# Changing a minibinder against NADPH-dependent 7-cyano-7-deazaguanine reductase

The target is bacterial NADPH-dependent 7-cyano-7-deazaguanine reductase.

Target sequence: MDFTETPSADQLETFPNPKPGRDYSIEIICPEFTSVCPKTGQPDYGTIVFTYTPGEKCVELKSLKLYLQRFRNQGIFYEQVTNRLLDDFVEASQPVRCVVVSKWTPRGGISTNVTASYTAEQTRPG

Starting binder sequence: DDDDDDDYSRWRIIIRDSDGFVVDPYYYANENGDNPYLEILSTNDEEELEDYKELLLRLIGLV

Predicted structure:
């Protein structure tokens, strides 16, 4: 078991977008995400939702599943992991837009959702 | 035999076109005869529907 390897964008495989320039979105709902609470050492459980409009590349989902599983032993706060997932997804696929939402099981009656978003910069007039 | 993490049970994948097209397939052990459902809501363009079916299969590594 390779629990010492840090999850990284390099683990995400991509393939060419079959409809480049088309304004469509891919929403991927990934239940059973788990990481470790840095303060308590206890597992955190959640659902991760990736919603993106691809640029030239789409993310292959087996690689995404394996990438997400590497967080199971990572001590990381909800806010940190959500932004990390966004940053890695964006680095790998360079999407037009991407939103990551994490939805965490309640603690003490409080449910936490974290949203992080990315939009590619437009360099053309307008 | 590589059966851990090939199972997308309870993952959901939704593809939305700007024209309101929606694809919401279930993905579970499809080559083992246990893929219960691949539902693709059509657009008015049947060729685009086939493209989105192929995209979905590529996303999950089946083509």
């Amino acid at each position: 078991m390779d629990f010492t390897e840090t999850p990284s964008a390099d683990q995400l495989e991509t393939f060419p977008n079959p409809k480049p320039g088309r304004d469509y979105s891919i929403e991927i709902i990934c239940p059973e995400f788990t990481s470790v609470c840095p303060k308590t050492g206890q597992p955190d459980y959640g659902t991760i939702v990736f919603t993106y409009t691809p640029g030239e590349k789409c993310v292959e989902l087996k690689s995404l599943k394996l990438y997400l599983q590497r967080f199971r032993n990572q001590g990381i706060f909800y806010e940190q992991v959500t932004n990390r997932l966004l940053d890695d997804f964006v680095e790998a696929s360079q999407p037009v837009r991407c939103v990551v939402v994490s939805k965490w099981t309640p603690r003490g009656g409080i449910s936490t959702n974290v949203t992080a978003s990315y939009t590619a910069e437009q360099t053309r007039p307008g | 035999d590589d059966d851990d993490d090939d199972d997308y049970s309870r993952w959901r994948i939704i593809i939305r076109d700007s024209d309101g097209f929606v694809v919401d397939p279930y993905y579970y052990a499809n080559e083992n005869g246990d893929n219960p459902y691949l539902e693709i809501l059509s657009t008015n363009d049947e060729e685009e529907l086939e493209d989105y079916k192929e995209l979905l299969l590529r996303l999950i590594g089946l083509v």

All structures and binding outcomes here are computed predictions, not measurements.

## Arg16Lys + Tyr52His

How does the binder fare with these changes in its first strand and helix?

Prediction: The mutant ranks worse than the starting design and has no reliable pose. Arg16 forms a salt bridge with target Glu27, while Tyr52 lies against target Lys19 and Tyr24. Lysine keeps the charge but has a shorter reach, and histidine offers a smaller, more polar ring. Either could be responsible.

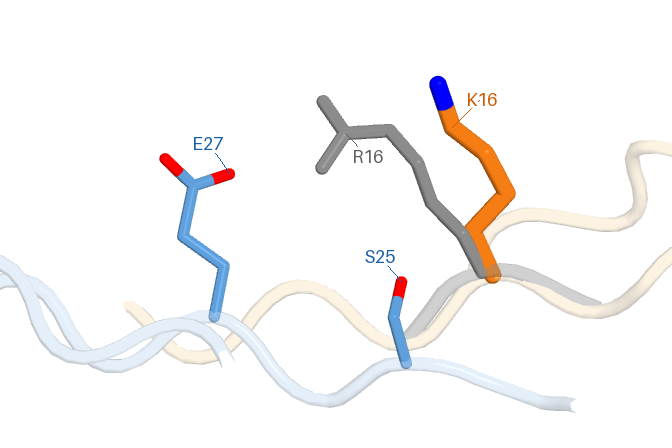
Arg16Lys near target Ser25 and Glu27, with the old side chain gray, the new one orange and target residues blue. Throughout, dashed lines are the polar contacts of just the one model drawn; a bond that most other predictions lack is treated as absent in the text.

## Asp5Tyr + Trp11Asp

What if a binder loop gains an aromatic ring and the first strand loses one?

Prediction: The pair is expected to reduce affinity, and the binder's placement becomes uncertain. Asp5 only grazes target Lys65, whereas Trp11 nestles among target Ile28, Cys30, Pro31, Leu64, Lys65 and Leu68. A small, charged aspartate in that largely hydrophobic site is the likelier cause.

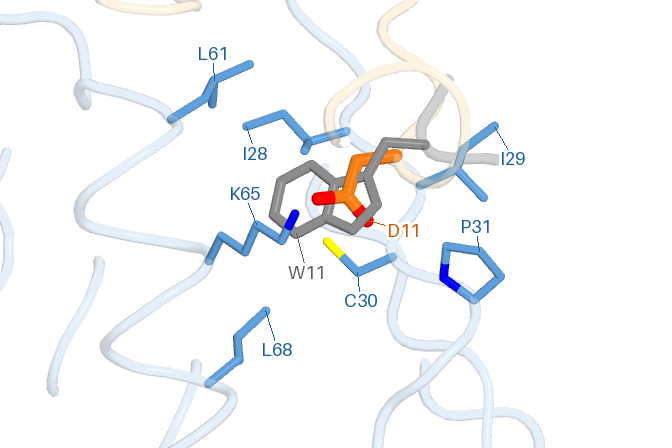
Trp11Asp among target residues including Ile28, Cys30, Lys65 and Leu68.

## Tyr8Glu + Arg12Glu

How do glutamates at these binder positions compare?

Prediction: They are predicted to be harmless, and the starting sequence remains the working design. Glu8 gives up the tyrosine's contacts with target Leu61 and Lys62, which therefore seem dispensable. Glu12, like arginine, rests on target Ile29 and hydrogen-bonds to it through the backbone, an interaction that needs no particular side-chain charge.

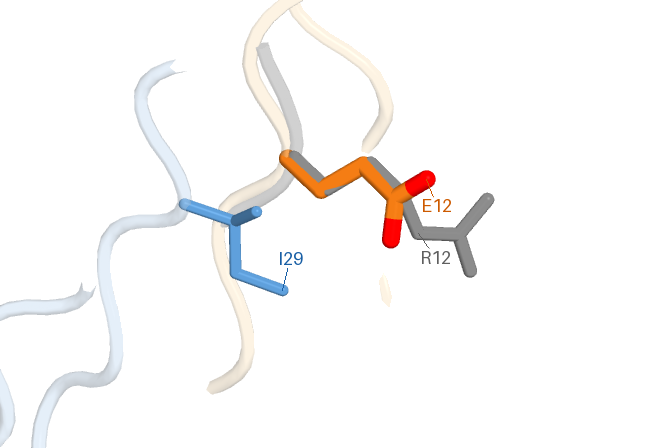
Arg12Glu beside target Ile29.

## Asp5Leu + Leu59Asn

What happens when leucine enters a binder loop and leaves the helix?

Prediction: Predicted affinity is lower, with no dependable pose. Leu59 sits against target Phe15, Ile26 and Leu61 and makes a backbone hydrogen bond to Leu61. Polar asparagine probably suits this oily patch poorly, though the change at peripheral Asp5 may contribute.

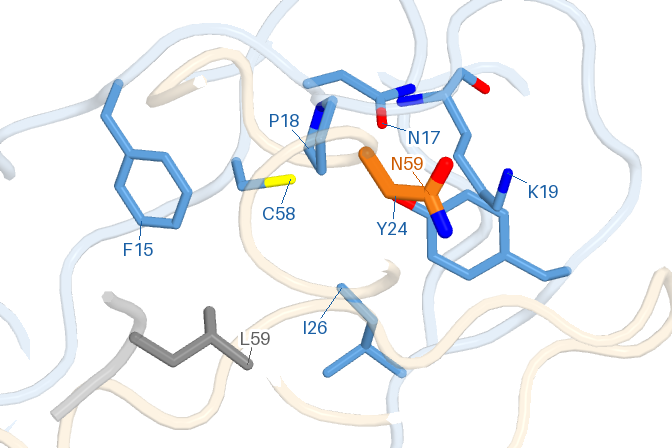
Leu59Asn, overlaid on the earlier design's pose, near target Phe15, Tyr24 and Ile26.

## Arg12Val + Asp17Gln

What follows from removing these charges from the binder's first strand?

Prediction: The changes are expected to hurt, and the pose is unresolved. Glutamine cannot reproduce Asp17's salt bridge with target Arg22. Valine could keep Arg12's backbone bond to target Ile29, but its branched side chain may fit differently. The effects cannot be separated.

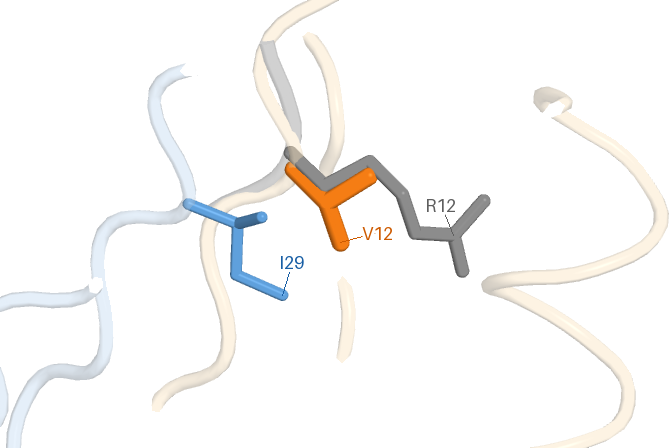
Arg12Val beside target Ile29.

## Asp1Gly + Ser9Thr

What do changes at the binder's N-terminus and in its first strand do?

Prediction: Predicted affinity is much higher, and this mutant becomes the working design. Ser9 has no lasting target contact, but Thr9 both hydrogen-bonds to and leans on target Lys65. Binder Trp11, Ile13 and Tyr27 also gain contacts with target Ile29, Ile28 and Leu61, respectively, while binder Ile15 and Asp51 lose some packing.

Threonine favors strands and adds a methyl group, so it may settle this end of the interface. Position 1 stays clear of the target, but glycine removes a charge and could share the credit.

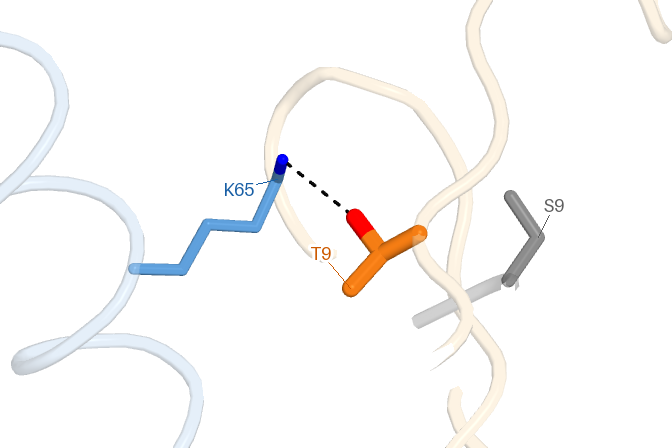
Ser9Thr beside target Lys65.

## Asn32Asp + Thr43Val

How does the working design respond to similarly shaped replacements in a loop and the third strand?

Prediction: The pair is predicted to be helpful and is carried forward. Contacts do not explain the gain: position 32 still only brushes target Lys62, Lys65 and Leu66, and position 43 makes no stable target contact. Aspartate may complement the nearby lysines, or valine may stabilize the binder's strand.

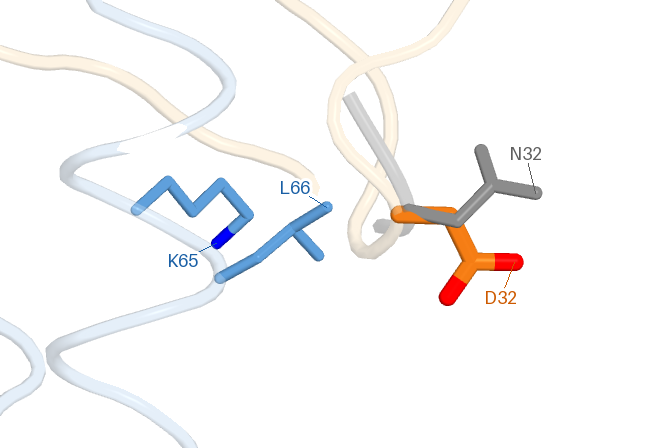
Asn32Asp near target Lys65 and Leu66.

## Arg12Glu

What does this charge reversal in the binder do alone?

Prediction: It is predicted to be harmless, ranking about level with the working design, which keeps Arg12. The backbone bond and packing with target Ile29 persist. Both side chains have a nonpolar stem that can lie against isoleucine, which may explain the tolerance.

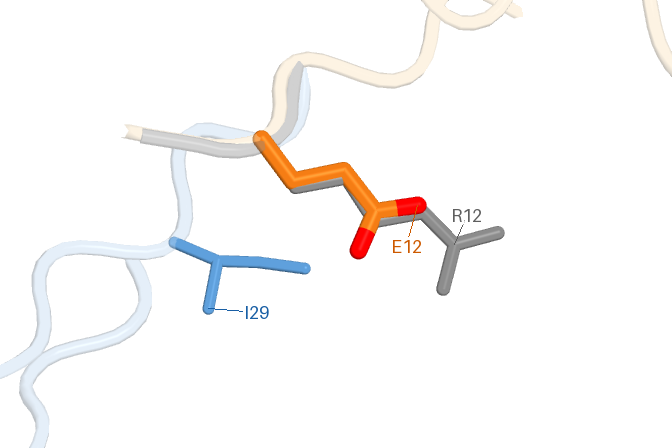
Arg12Glu next to target Ile29.

## Thr9Trp + Ile13Asn

What if the binder's first strand takes a bulky ring and an amide?

Prediction: The mutant ranks far worse and cannot be placed reliably. Tryptophan removes the hydroxyl from a position that hydrogen-bonds to target Lys65, and may crowd it. Asparagine puts a polar group where Ile13 meets target Ile28 and Leu61. Both are plausible liabilities.

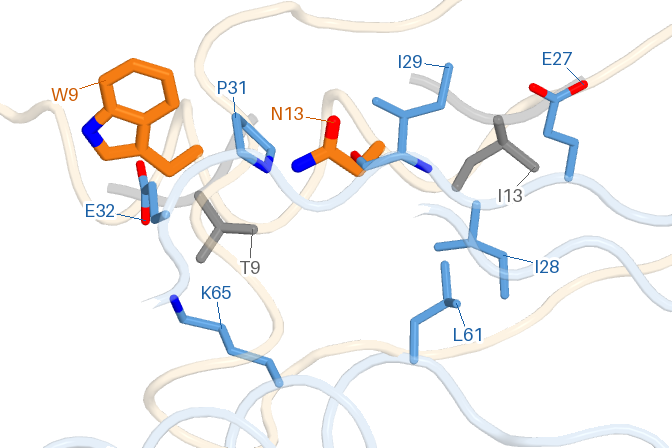
Thr9Trp + Ile13Asn, overlaid on the earlier design's pose, near target Ile28, Leu61 and Lys65.

## Trp11Tyr

How does a different aromatic residue fare at binder position 11?

Prediction: This change is expected to reduce affinity sharply, leaving no trustworthy pose. Trp11 spans from target Ile28, Ile29, Cys30 and Pro31 to the helix bearing Leu61, Leu64, Lys65 and Leu68. Tyrosine is smaller and brings a hydroxyl, so the site appears to need tryptophan's broad shape, beyond aromatic character alone.

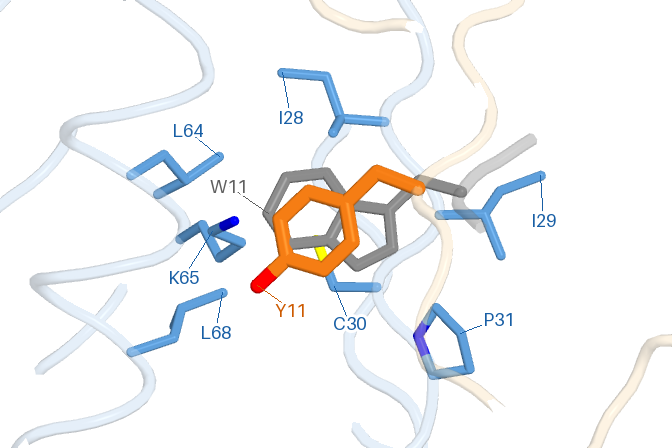
Trp11Tyr among target residues including Ile28, Cys30, Leu64 and Leu68.

## Ile60Arg

What is the effect of arginine near the end of the binder's helix?

Prediction: It is predicted to be very harmful. Ile60 just skims target Glu60 and Leu61, and arginine similarly skims Glu60 and Lys62. Farther away, binder Thr9 loses target Lys65 and Trp11 loses target Ile29, while binder Asp7, Ile15 and Asp51 regain contacts seen at the start. Isoleucine may support the binder's own packing and so position the interface indirectly.

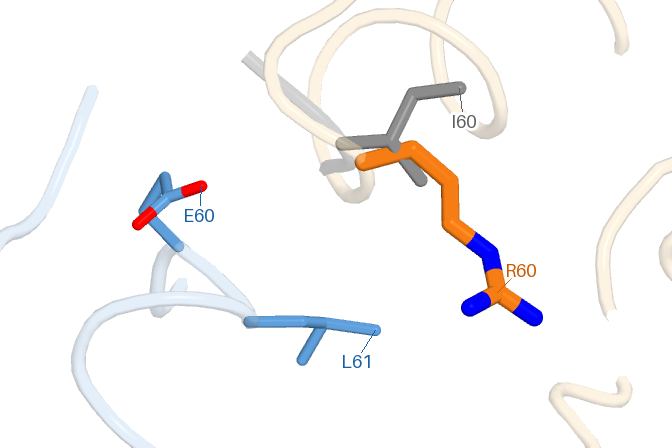
Ile60Arg near target Glu60 and Leu61.

## Tyr27Trp + Asp32Asn

What comes of a larger ring in the binder's second strand, together with a return to Asn32?

Prediction: Predicted affinity is far lower. Trp27 loses the tyrosine's contact with target Leu61, and Asn32 no longer brushes the target helix. The contacts of binder Thr9 with target Lys65 and of Trp11 with target Ile29 disappear again, although binder Asp51 gains a salt bridge to target Lys19. Extra bulk, lost charge or both may shift the binder.

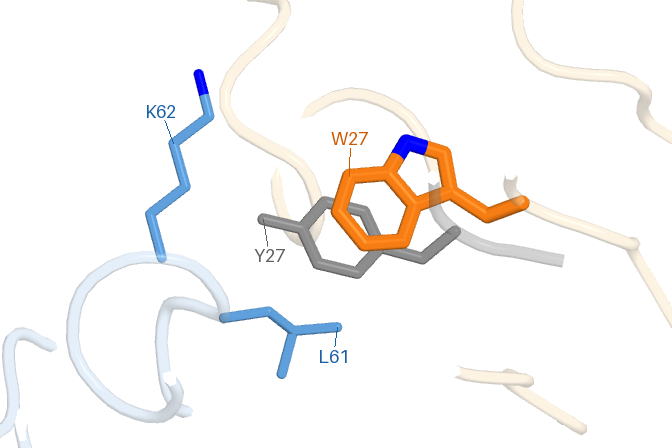
Tyr27Trp near target Leu61 and Lys62.

## Ile14Val + Arg16Ile

How do these branched replacements perform in the binder's first strand?

Prediction: They are expected to hurt badly, and no convincing pose emerges. Ile14 and Arg16 pair through their backbones with target Glu27 and Ser25, respectively. Both replacements suit strands, so the likelier problem is side-chain fit: valine offers Glu27 less surface, and isoleucine cannot form Arg16's salt bridge with it.

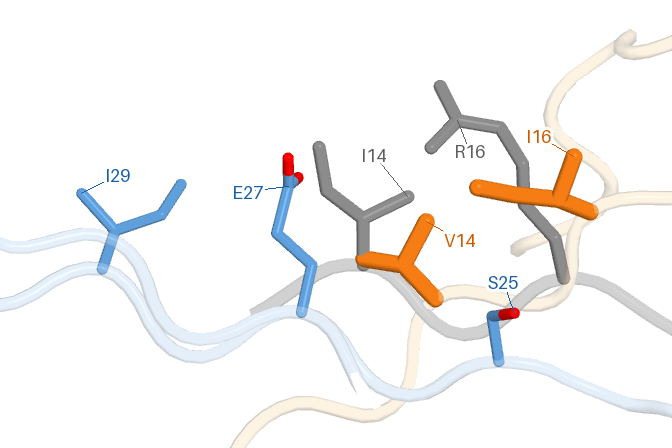
Ile14Val + Arg16Ile opposite target Ser25, Glu27 and Ile29.

## Asp34Trp + Leu59Met

What happens with tryptophan in a binder loop and methionine in the helix?

Prediction: The mutant ranks much worse, with an uncertain pose. Tryptophan forfeits Asp34's salt bridge to target Lys62. Methionine remains hydrophobic but may fit target Phe15 and Leu61 less snugly than leucine. Neither effect is isolated.

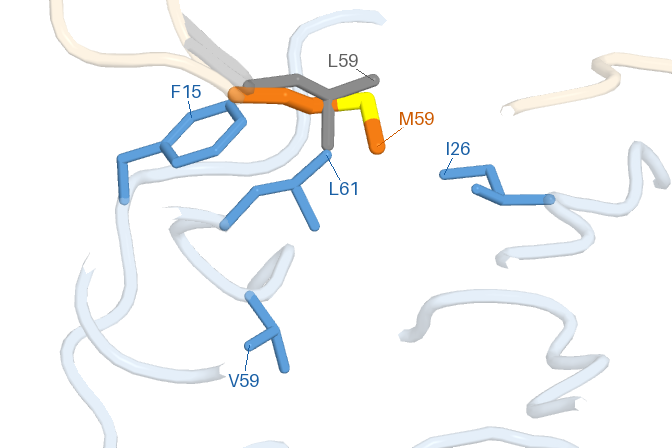
Leu59Met near target Phe15, Ile26 and Leu61.

## Arg16Pro + Glu48Asn

How does the binder respond to proline in its first strand and asparagine in its helix?

Prediction: The pair is predicted to be strongly harmful and yields no reliable pose. Proline lacks a backbone NH and probably disrupts pairing with target Ser25. The changes also remove the charges behind Arg16's salt bridge to target Glu27 and Glu48's to target Arg22.

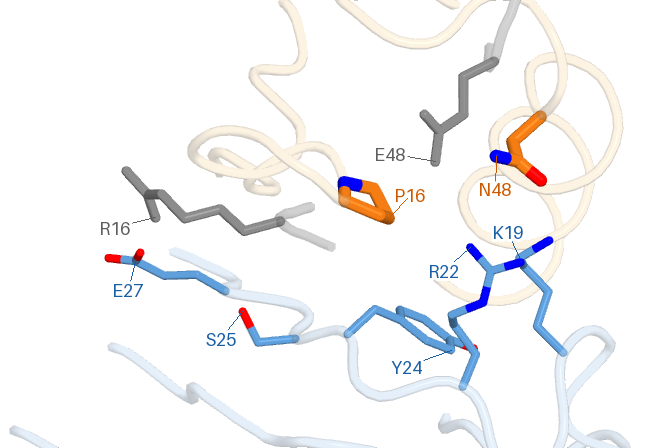
Arg16Pro + Glu48Asn, overlaid on the earlier design's pose, near target Arg22, Ser25 and Glu27.

## Tyr27Gln + Leu55Met

What do flexible side chains do at these binder strand and helix positions?

Prediction: They are expected to reduce affinity greatly, and the placement is unresolved. Tyr27 covers target Leu61, while Leu55 tucks against target Phe15, Pro18, Tyr24 and Ile26. Glutamine gives up the ring and methionine the branched shape, so either may loosen hydrophobic packing.

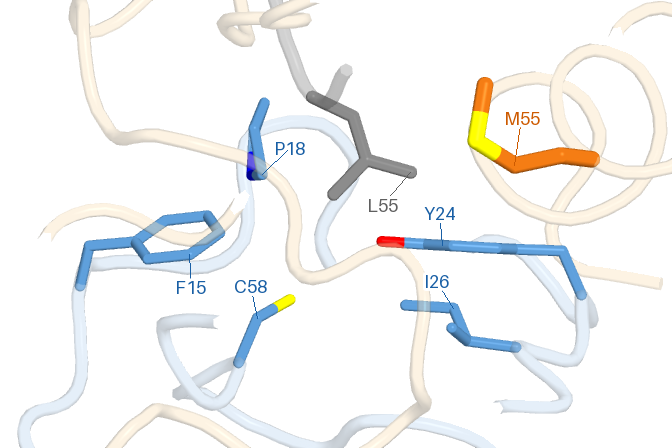
Leu55Met, overlaid on the earlier design's pose, near target Phe15, Pro18, Tyr24 and Ile26.

## Pro25Ala

What is the effect of alanine in the binder's second strand?

Prediction: It is expected to enhance affinity and joins the working design. Neither residue contacts the target steadily, so the benefit is probably indirect, perhaps from a more regular strand. Binder Asp51 gains salt bridges to target Lys19 and Arg22, while binder Asp17 lets go of Arg22 and Ser18 loses a hydrogen bond to target Asp23.

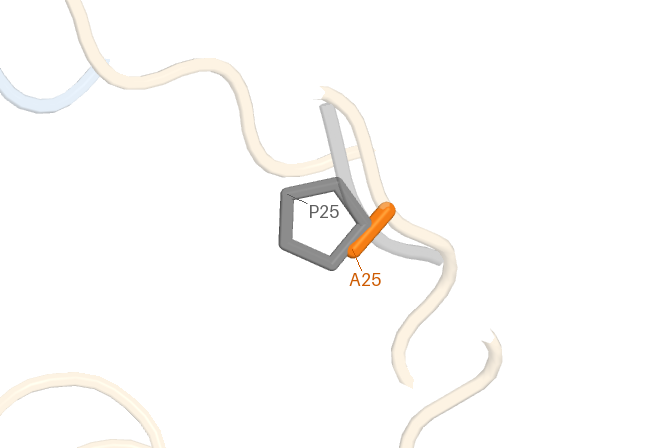
Pro25Ala, with no target residue close enough to be drawn.

## Ile13Lys + Glu31Ser

How do lysine in the binder's first strand and serine in a loop compare?

Prediction: The mutant ranks far worse. Lys13 still touches target Leu61 but loses Ile28, and binder Asp51's salt bridges disappear as Asp17 regains target Arg22. Ser31 preserves the backbone hydrogen bonds to target Lys65 and Gln69. A charge at hydrophobic position 13 is thus the likelier cause, though losing glutamate may also matter.

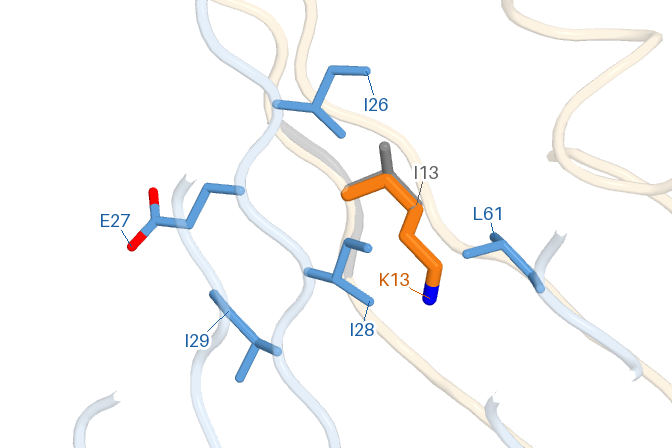
Ile13Lys near target Ile26, Ile28 and Leu61.

## What the predictions favor

The best design carries Asp1Gly + Ser9Thr + Pro25Ala + Asn32Asp + Thr43Val. It ranks far better than the start, and its modelled interface is confident.

Final binder sequence: GDDDDDDYTRWRIIIRDSDGFVVDAYYYANEDGDNPYLEILSVNDEEELEDYKELLLRLIGLV

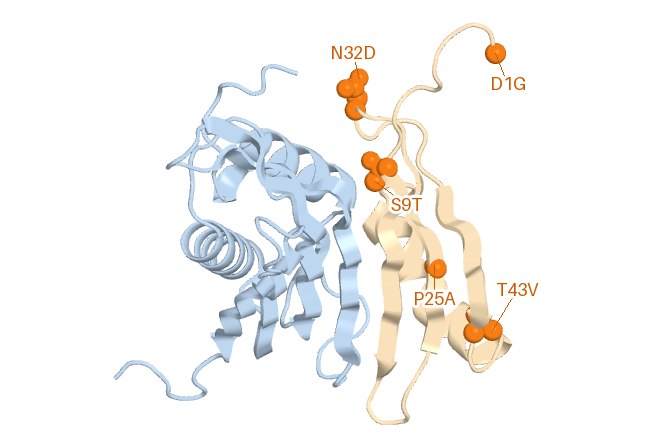
The final complex, with the target pale blue, the binder pale orange and side chains that differ from the start as orange spheres.

The predictions favor a binder strand whose positions 12, 14 and 16 pair through the backbone with target Ile29, Glu27 and Ser25. Position 12 accepts arginine or glutamate, while Ile14 and Arg16 are best retained.

Hydrophobic side chains surround this pairing. Binder Trp11 fits between the target's strand and helix, Ile13 and Tyr27 meet target Leu61, and Leu55 and Leu59 cover the patch around target Phe15. At the edges, the favored design offers Thr9 to target Lys65, Asp34 to Lys62, and Asp51 to Lys19 and Arg22. Alanine is preferred over proline at binder position 25.

The clearest changes to avoid are Trp11Tyr and Ile60Arg, each predicted to be very harmful alone. Paired changes also argue, less directly, against proline in the pairing strand and against polar or reshaped side chains at the binder's hydrophobic contacts.